User: How can a nanobody grip a mostly helical site where acidic and basic side chains lie among aromatic and aliphatic ones? The target is a glycosyl transferase from Bacillota, possibly just one domain of it.

Target sequence: MDNIKTFFKNQKEAAEAINYIIDSYWEDRIDEKNMIELLKGIMRNNDSLIFKDNEFVTLLKQKCGKRRLEIALKIKEQM

Starting nanobody: QLQLVESGGGLVQPGGSLRLSCAASGFIFSDKLMAWVRQPHGKGLEYIATIVPLINLKWYSDSVKGRFTISRDNAKNTLYLQMNSLKPEDTAMYYCARLRKYSGRFIIDYKGQGTQVTVSS

The predicted pose of the binder on its target:
């Protein structure tokens, strides 16, 4: 995974990175372990962008979709 | 050679239970997106249970949620489907499948020959 940045300026960029990583796993371009580590990094480095009141912010819910956020939430539970 | 071999199907009365097995060979299955899919006679495929293995995240269709459980045994390279409270509408050919996403849709990368489940009085 070349040059995946893990610190973002806004919610849209964070959502796009999350989608890209999960889609890369689903498309068999990266393995599950690599997806887990990358998503942990993004959620750790961008907590205030991604979460409000222990929930995903509305833009992430809309842009990432239910299945991707179920993956992200399951990984967050392991943090 | 990549293989998926399903077993454990059969004839069962409504309310009964069956456990399907899928033996995988030719790939490391412990980190692959795996599913059970079924095809009732004369109908299309239905994706009924999916597993993301390391995080142990499982998805079920509404038609089987609460009655079926997907699981796996990595040491045996085997995927399972525990089917409880079986209904006549569960009658179908059941396939074990490796999935991936292509062009915005999940597709079956590989599947076995299937095992028939028939639920009838």
């Amino acid at each position: 995974m070349d040059n995946i940045k893990t610190f973002f300026k806004n919610q849209k960029e964070a959502a796009e990175a999350i989608n890209y990583i999960i889609d890369s796993y689903w498309e068999d371009r990266i393995d599950e372990k690599n997806m887990i580590e990358l998503l942990k990094g993004i959620m750790r480095n961008n907590d205030s962008l991604i979460f409000k009141d222990n929930e995903f912010v509305t833009l992430l819910k809309q842009k990432c979709g239910k299945r991707r956020l179920e993956i992200a939430l399951k990984i967050k539970e392991q943090m | 050679q990549l293989q998926l071999v399903e077993s454990g199907g059969g004839l069962v009365q409504p309310g009964g239970s069956l456990r399907l097995s899928c033996a995988a060979s030719g790939f490391i299955f412990s980190d692959k997106l795996m599913a059970w899919v079924r095809q009732p006679h004369g109908k299309g495929l239905e994706y009924i249970a999916t597993i993301v293995p390391l995080i142990n995240l499982k998805w079920y269709s509404d038609s089987v949620k609460g009655r079926f459980t997907i699981s796996r045994d990595n040491a045996k390279n085997t995927l399972y489907l525990q089917m409880n409270s079986l209904k006549p509408e569960d009658t179908a050919m059941y396939y074990c499948a490796r999935l991936r996403k292509y062009s915005g849709r999940f597709i079956i990368d590989y599947k076995g020959q299937g095992t028939q489940v028939t639920v009838s009085s």

Expert: It has to cover the nonpolar surface while leaving charged groups with a partner or access to water. All structures and outcomes here are computed, not measured. Each candidate carries mutations in the template, meaning the best binder so far, and numbering is sequential along each chain, with no antibody scheme.

User: Binder K101 forms a salt bridge with target D23, touches W26 and E27, and lies near the like-charged R68. Is binding gained or reduced with K to Y at position 101?

Expert: Neither; predicted binding is about unchanged, so the template stays. Tyrosine keeps a backbone hydrogen bond to target W26, rests against D23, W26 and E27, and hydrogen-bonds to R68. That bond and relief from repulsion may offset the lost salt bridge.

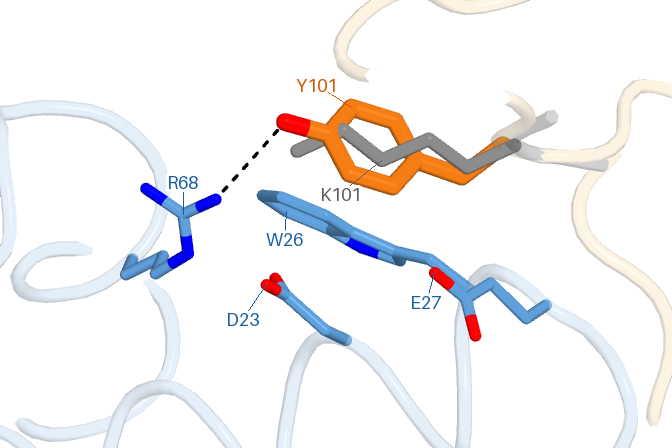
K to Y at position 101, with the old side chain gray, the new one orange, and target D23, W26, E27 and R68 blue. Each close-up shows one of several predicted models, with close polar atoms joined by dashes; the description keeps to bonds found in a majority of the models.

User: Binder L57 lies against target E70 and I71, and binder R100 against target D28. Would L to Y at position 57 with R to S at position 100 strengthen the grip?

Expert: No, the predicted grip is far weaker. No reliable bound arrangement emerges, so there are no new contacts to read, and the cost cannot be divided between the mutations.

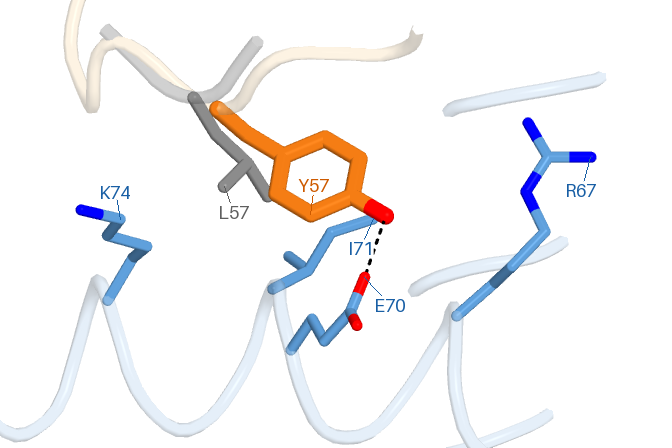
L to Y at position 57, beside target R67, E70, I71 and K74.

User: Binder I55 nestles among target I36, I71, K74 and I75, with a backbone hydrogen bond to E32. What is the net effect of I to L at position 55?

Expert: Essentially none on predicted binding, and the template keeps isoleucine. Leucine retains those contacts except target I71, suggesting that this hydrophobic patch accepts a differently branched side chain of the same size.

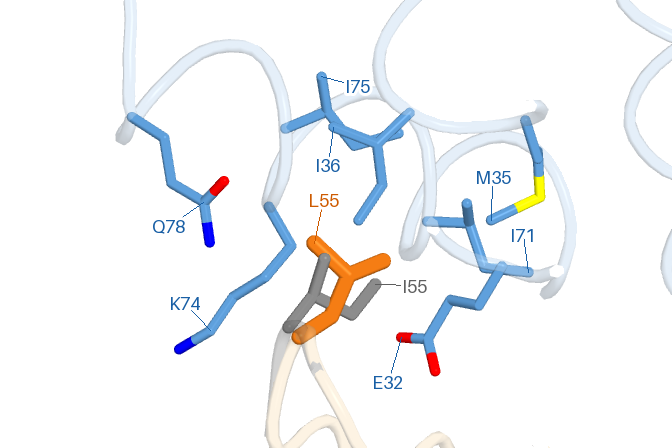
I to L at position 55, among target E32, I36, I71, K74 and I75.

User: Returning to binder R100, which touches target D28, is binding gained or reduced with R to H at position 100 alone?

Expert: Predicted binding is greatly reduced, and the binder has no dependable placement. Histidine is shorter and mostly neutral, so arginine's reach or charge may matter beside this acidic loop residue.

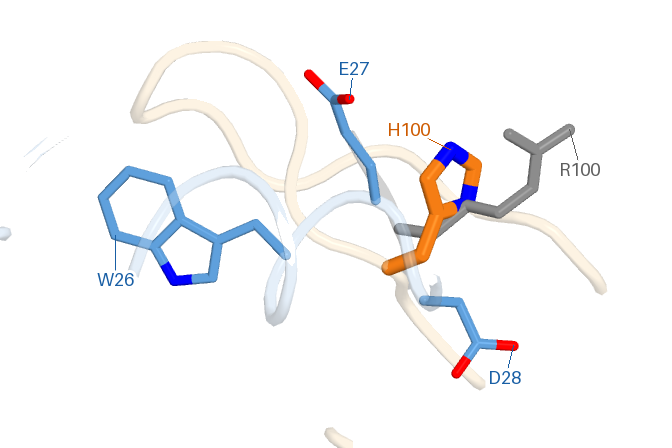
R to H at position 100, overlaid on the template's pose near target W26, E27 and D28.

User: Binder P53 rests against target E32. Would P to K at position 53 strengthen the hold on the target?

Expert: No, it sharply weakens the modelled hold. K53 makes a backbone hydrogen bond to target E32 but no salt bridge, and binder W59 loses contact with target I71. Proline restricts the backbone, so it may keep this binder loop in a suitable shape.

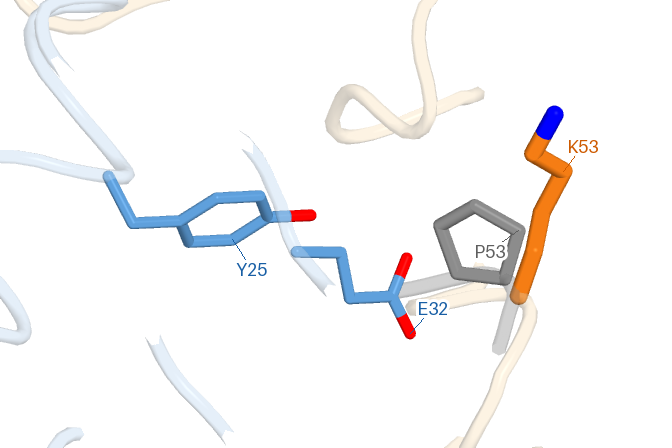
P to K at position 53, beside target Y25 and E32.

User: Binder L54 touches target E32, K33 and I36, while binder K101 pairs with target D23. What is the net effect of L to H at position 54 with K to M at position 101?

Expert: A large net loss in predicted binding, with no trustworthy structure of the complex. Greater polarity beside target I36 or the missing positive charge could be responsible, but neither is isolated.

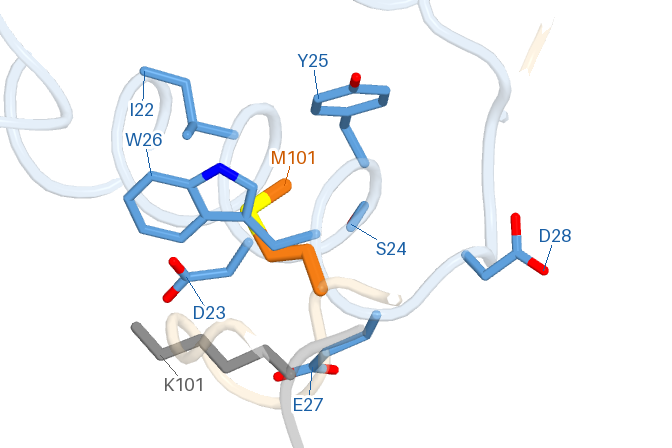
K to M at position 101, overlaid on the template's pose near target D23, W26, E27 and D28.

User: Binder P53 meets target E32, and binder I55 meets the patch around target I36 and I75. Is binding gained or reduced with P to H at position 53 and I to S at position 55?

Expert: Heavily reduced in the prediction, which leaves the new contacts uncertain. The pair removes both a backbone restraint and a hydrophobic side chain, and either loss might unsettle the loop.

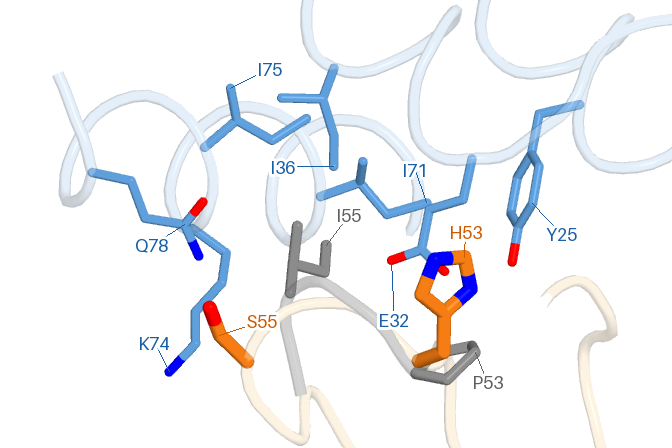
P to H at position 53 and I to S at position 55, overlaid on the template's pose near target E32, I36 and I75.

User: Binder L33 only grazes target Y25 and W26, and binder R100 contacts target D28. Would L to F at position 33 with R to K at position 100 tighten the grip?

Expert: No, the expected grip is much weaker, with no clear binding orientation. Phenylalanine might crowd the target's rings, or lysine might be a poor substitute for arginine's broad guanidinium group. Keeping the positive charge is not enough in this pairing.

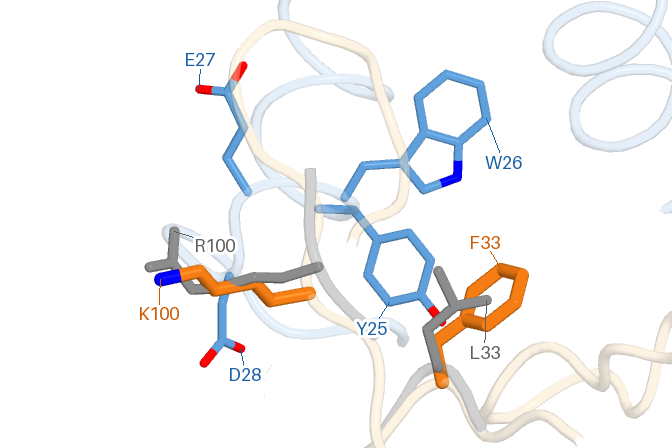
L to F at position 33 and R to K at position 100, overlaid on the template's pose near target Y25, W26 and D28.

User: Binder V52 touches target Y25 and E32, while binder G104 has no consistent partner. What is the net effect of V to W at position 52 with G to Y at position 104?

Expert: A net gain in predicted binding, and this candidate becomes the template. Binder W52 keeps valine's contacts and also reaches target W26 and I71. Binder Y104 lies against target W26 and E27, hydrogen-bonds to E27, and makes a backbone hydrogen bond with R67.

The binder also shifts. Its K101 takes over the salt bridge to target D28 from binder K32 and bonds to the backbone of target Y25. Binder D31 is no longer near the like-charged target D31, and binder W59 leaves target R67. The larger rings plausibly cover more nonpolar surface, though neither mutation can be credited alone.

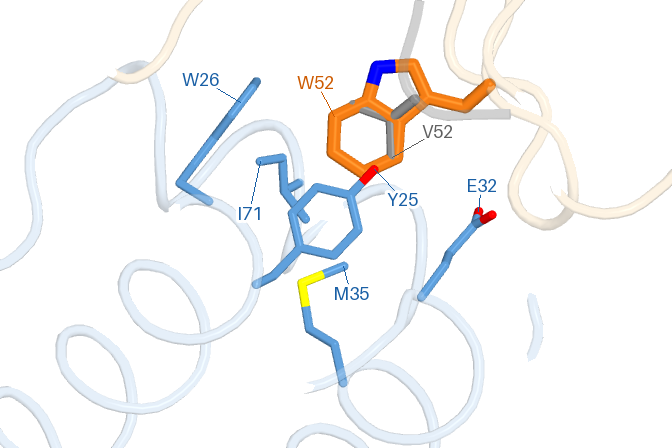
V to W at position 52, among target Y25, W26, E32, M35 and I71.

User: In this template, binder I55 still sits among target I36, I71, K74 and I75. Is binding gained or reduced with I to H at position 55?

Expert: Computed binding is severely reduced, and the complex cannot be modelled with confidence. Since leucine is tolerated here, the patch probably prefers an aliphatic side chain to a polar ring.

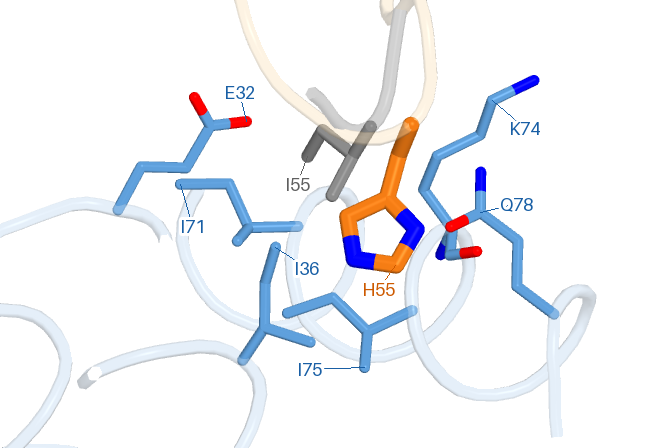
I to H at position 55, overlaid on the template's pose near target I36, I71, K74 and I75.

User: Binder K101 now engages target Y25, W26 and D28, and binder Y104 engages target W26, E27 and R67. Would K to R at position 101 with Y to R at position 104 strengthen the grip?

Expert: No, predicted binding stays roughly where it is, and the template stands. Binder R101 keeps lysine's partners and adds a hydrogen bond to the backbone of target I30. Binder R104 forms a salt bridge with target E27 but gives up W26 and R67, while binder L57 loses target I71. The added polar contacts may balance the lost packing.

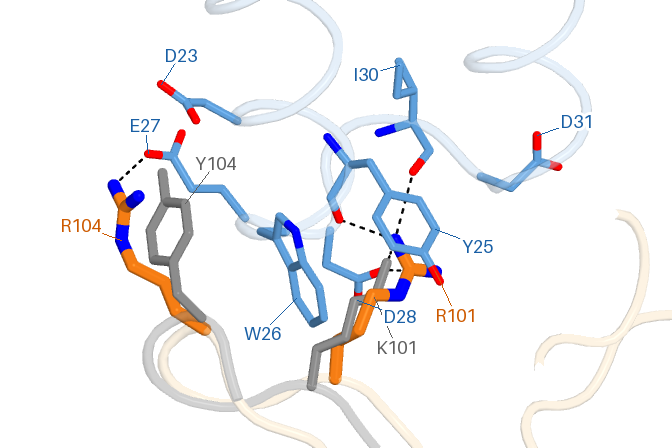
K to R at position 101 and Y to R at position 104, near target Y25, W26, E27, D28 and I30.

User: With binder P53 against target E32 and binder I55 against the target's isoleucines, what is the net effect of P to H at position 53 and I to V at position 55?

Expert: A steep net loss in predicted binding, without a credible placement. Valine is a mild change, and every candidate so far lacking the proline fares badly, so position 53 is the likelier cause, although valine's shorter reach may contribute.

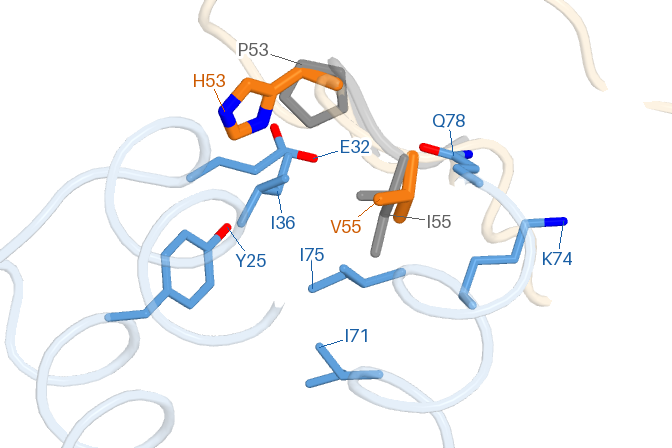
P to H at position 53 and I to V at position 55, overlaid on the template's pose near target E32, I36 and I75.

User: Binder N56 only brushes target K74. Is binding gained or reduced with N to L at position 56?

Expert: Gained, according to the prediction, so L56 joins the template. Leucine also makes only glancing contact with target K74, so the contacts do not explain the improvement.

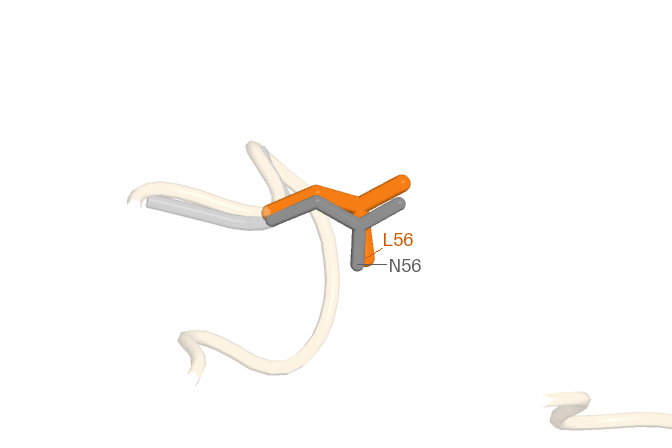
N to L at position 56, with no target residue close enough to be drawn.

User: Binder L33 now makes just a faint contact with target Y25. Would L to A at position 33 strengthen the hold?

Expert: Yes, it strengthens predicted binding, and A33 is carried forward. Alanine has no persistent target contact, so any benefit is probably indirect. A small side chain might leave more room for nearby rings to settle.

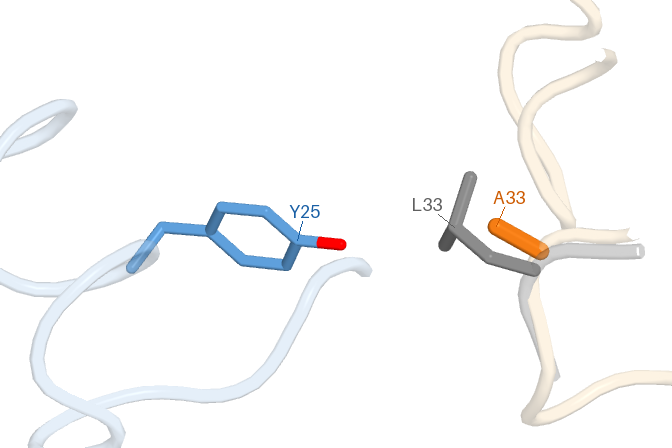
L to A at position 33, near target Y25.

User: Binder L54 lies along target E32, K33 and I36, and binder K101 pairs with target D28. What is the net effect of L to Y at position 54 with K to Y at position 101?

Expert: A large net loss in computed binding, with the bound geometry unresolved. Tyrosine may be too bulky at 54. It is tolerated at 101 in the starting design, but lysine has different partners in this template, so either mutation could be costly.

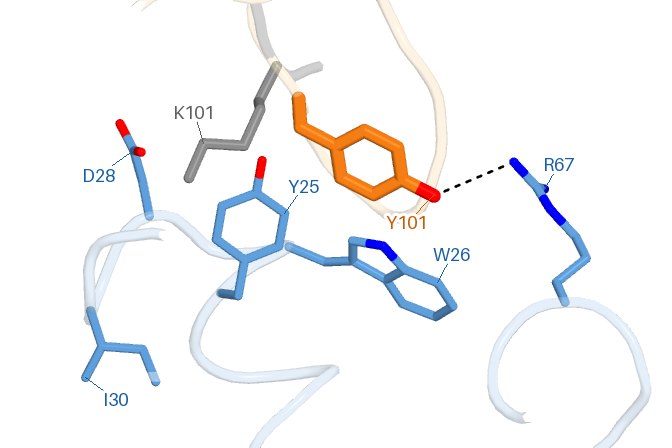
K to Y at position 101, near target Y25, W26, D28, I30 and R67.

User: Binder F106 leans on target W26. Is binding gained or reduced with F to T at position 106?

Expert: Predicted binding is much reduced. Threonine makes no lasting contact, binder W52 and K101 both lose target W26, and K101 loses its bond to the backbone of target Y25. Binder Y104 gains packing against target R67, apparently too little to compensate. The phenyl ring probably helps organize the whole cluster around target W26.

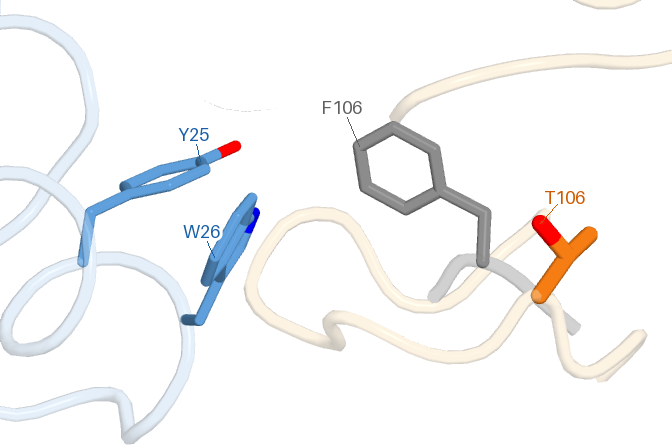
F to T at position 106, beside target Y25 and W26.

User: Binder L57 contacts target E70, I71 and K74, while binder Y104 engages target D23, W26, E27 and R67. What is the net effect of L to Q at position 57 with Y to I at position 104?

Expert: A heavy net loss in predicted binding. Glutamine merely skims leucine's partners, isoleucine touches only target R67, and binder W52 loses target E32 and M35. Reduced packing at both positions and the loss of tyrosine's hydrogen bonds are likely causes, in unknown proportions.

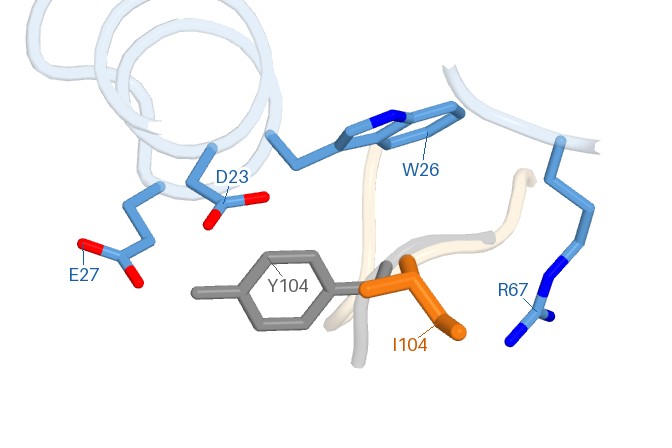
Y to I at position 104, near target D23, W26, E27 and R67.

User: Which design is best overall?

Expert: The one combining L to A at position 33, V to W at position 52, N to L at position 56 and G to Y at position 104. Its predicted binding is far better than the starting nanobody's, and its interface is modelled with confidence.

Final sequence: QLQLVESGGGLVQPGGSLRLSCAASGFIFSDKAMAWVRQPHGKGLEYIATIWPLILLKWYSDSVKGRFTISRDNAKNTLYLQMNSLKPEDTAMYYCARLRKYSYRFIIDYKGQGTQVTVSS

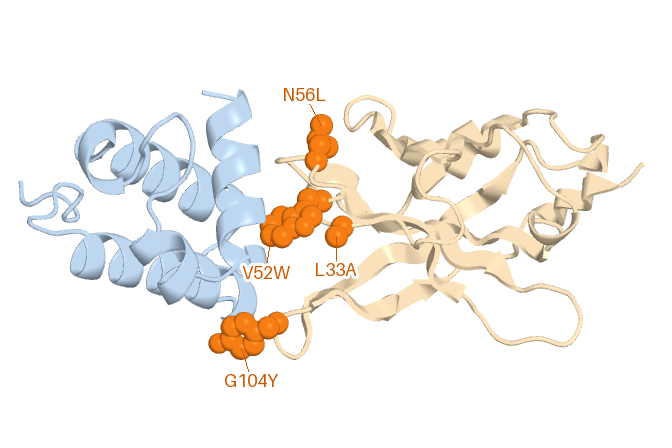
The final complex, with the target pale blue, the binder pale orange, and side chains that differ from the start as orange spheres.

User: What does this target want from a binder?

Expert: The predictions favor aromatic side chains around target W26, supplied by binder W52, Y104 and F106. Beside them, they favor proline at 53 and aliphatic residues at 54, 55 and 57, which cover target I36, I71 and I75, while 54 and 55 make backbone hydrogen bonds with target E32. At the acidic edge, binder K101 pairs with target D28 and binder Y104 bonds to target E27, though arginines at both positions do about as well. Alanine at 33 and leucine at 56 are favored despite little direct contact.

The predictions argue against replacing the binder's P53, putting a polar residue at 55, or trading the ring at 106 for a small polar side chain. They also favor keeping binder R100: it is not among the final design's main contacts, but every candidate that replaces it fares far worse.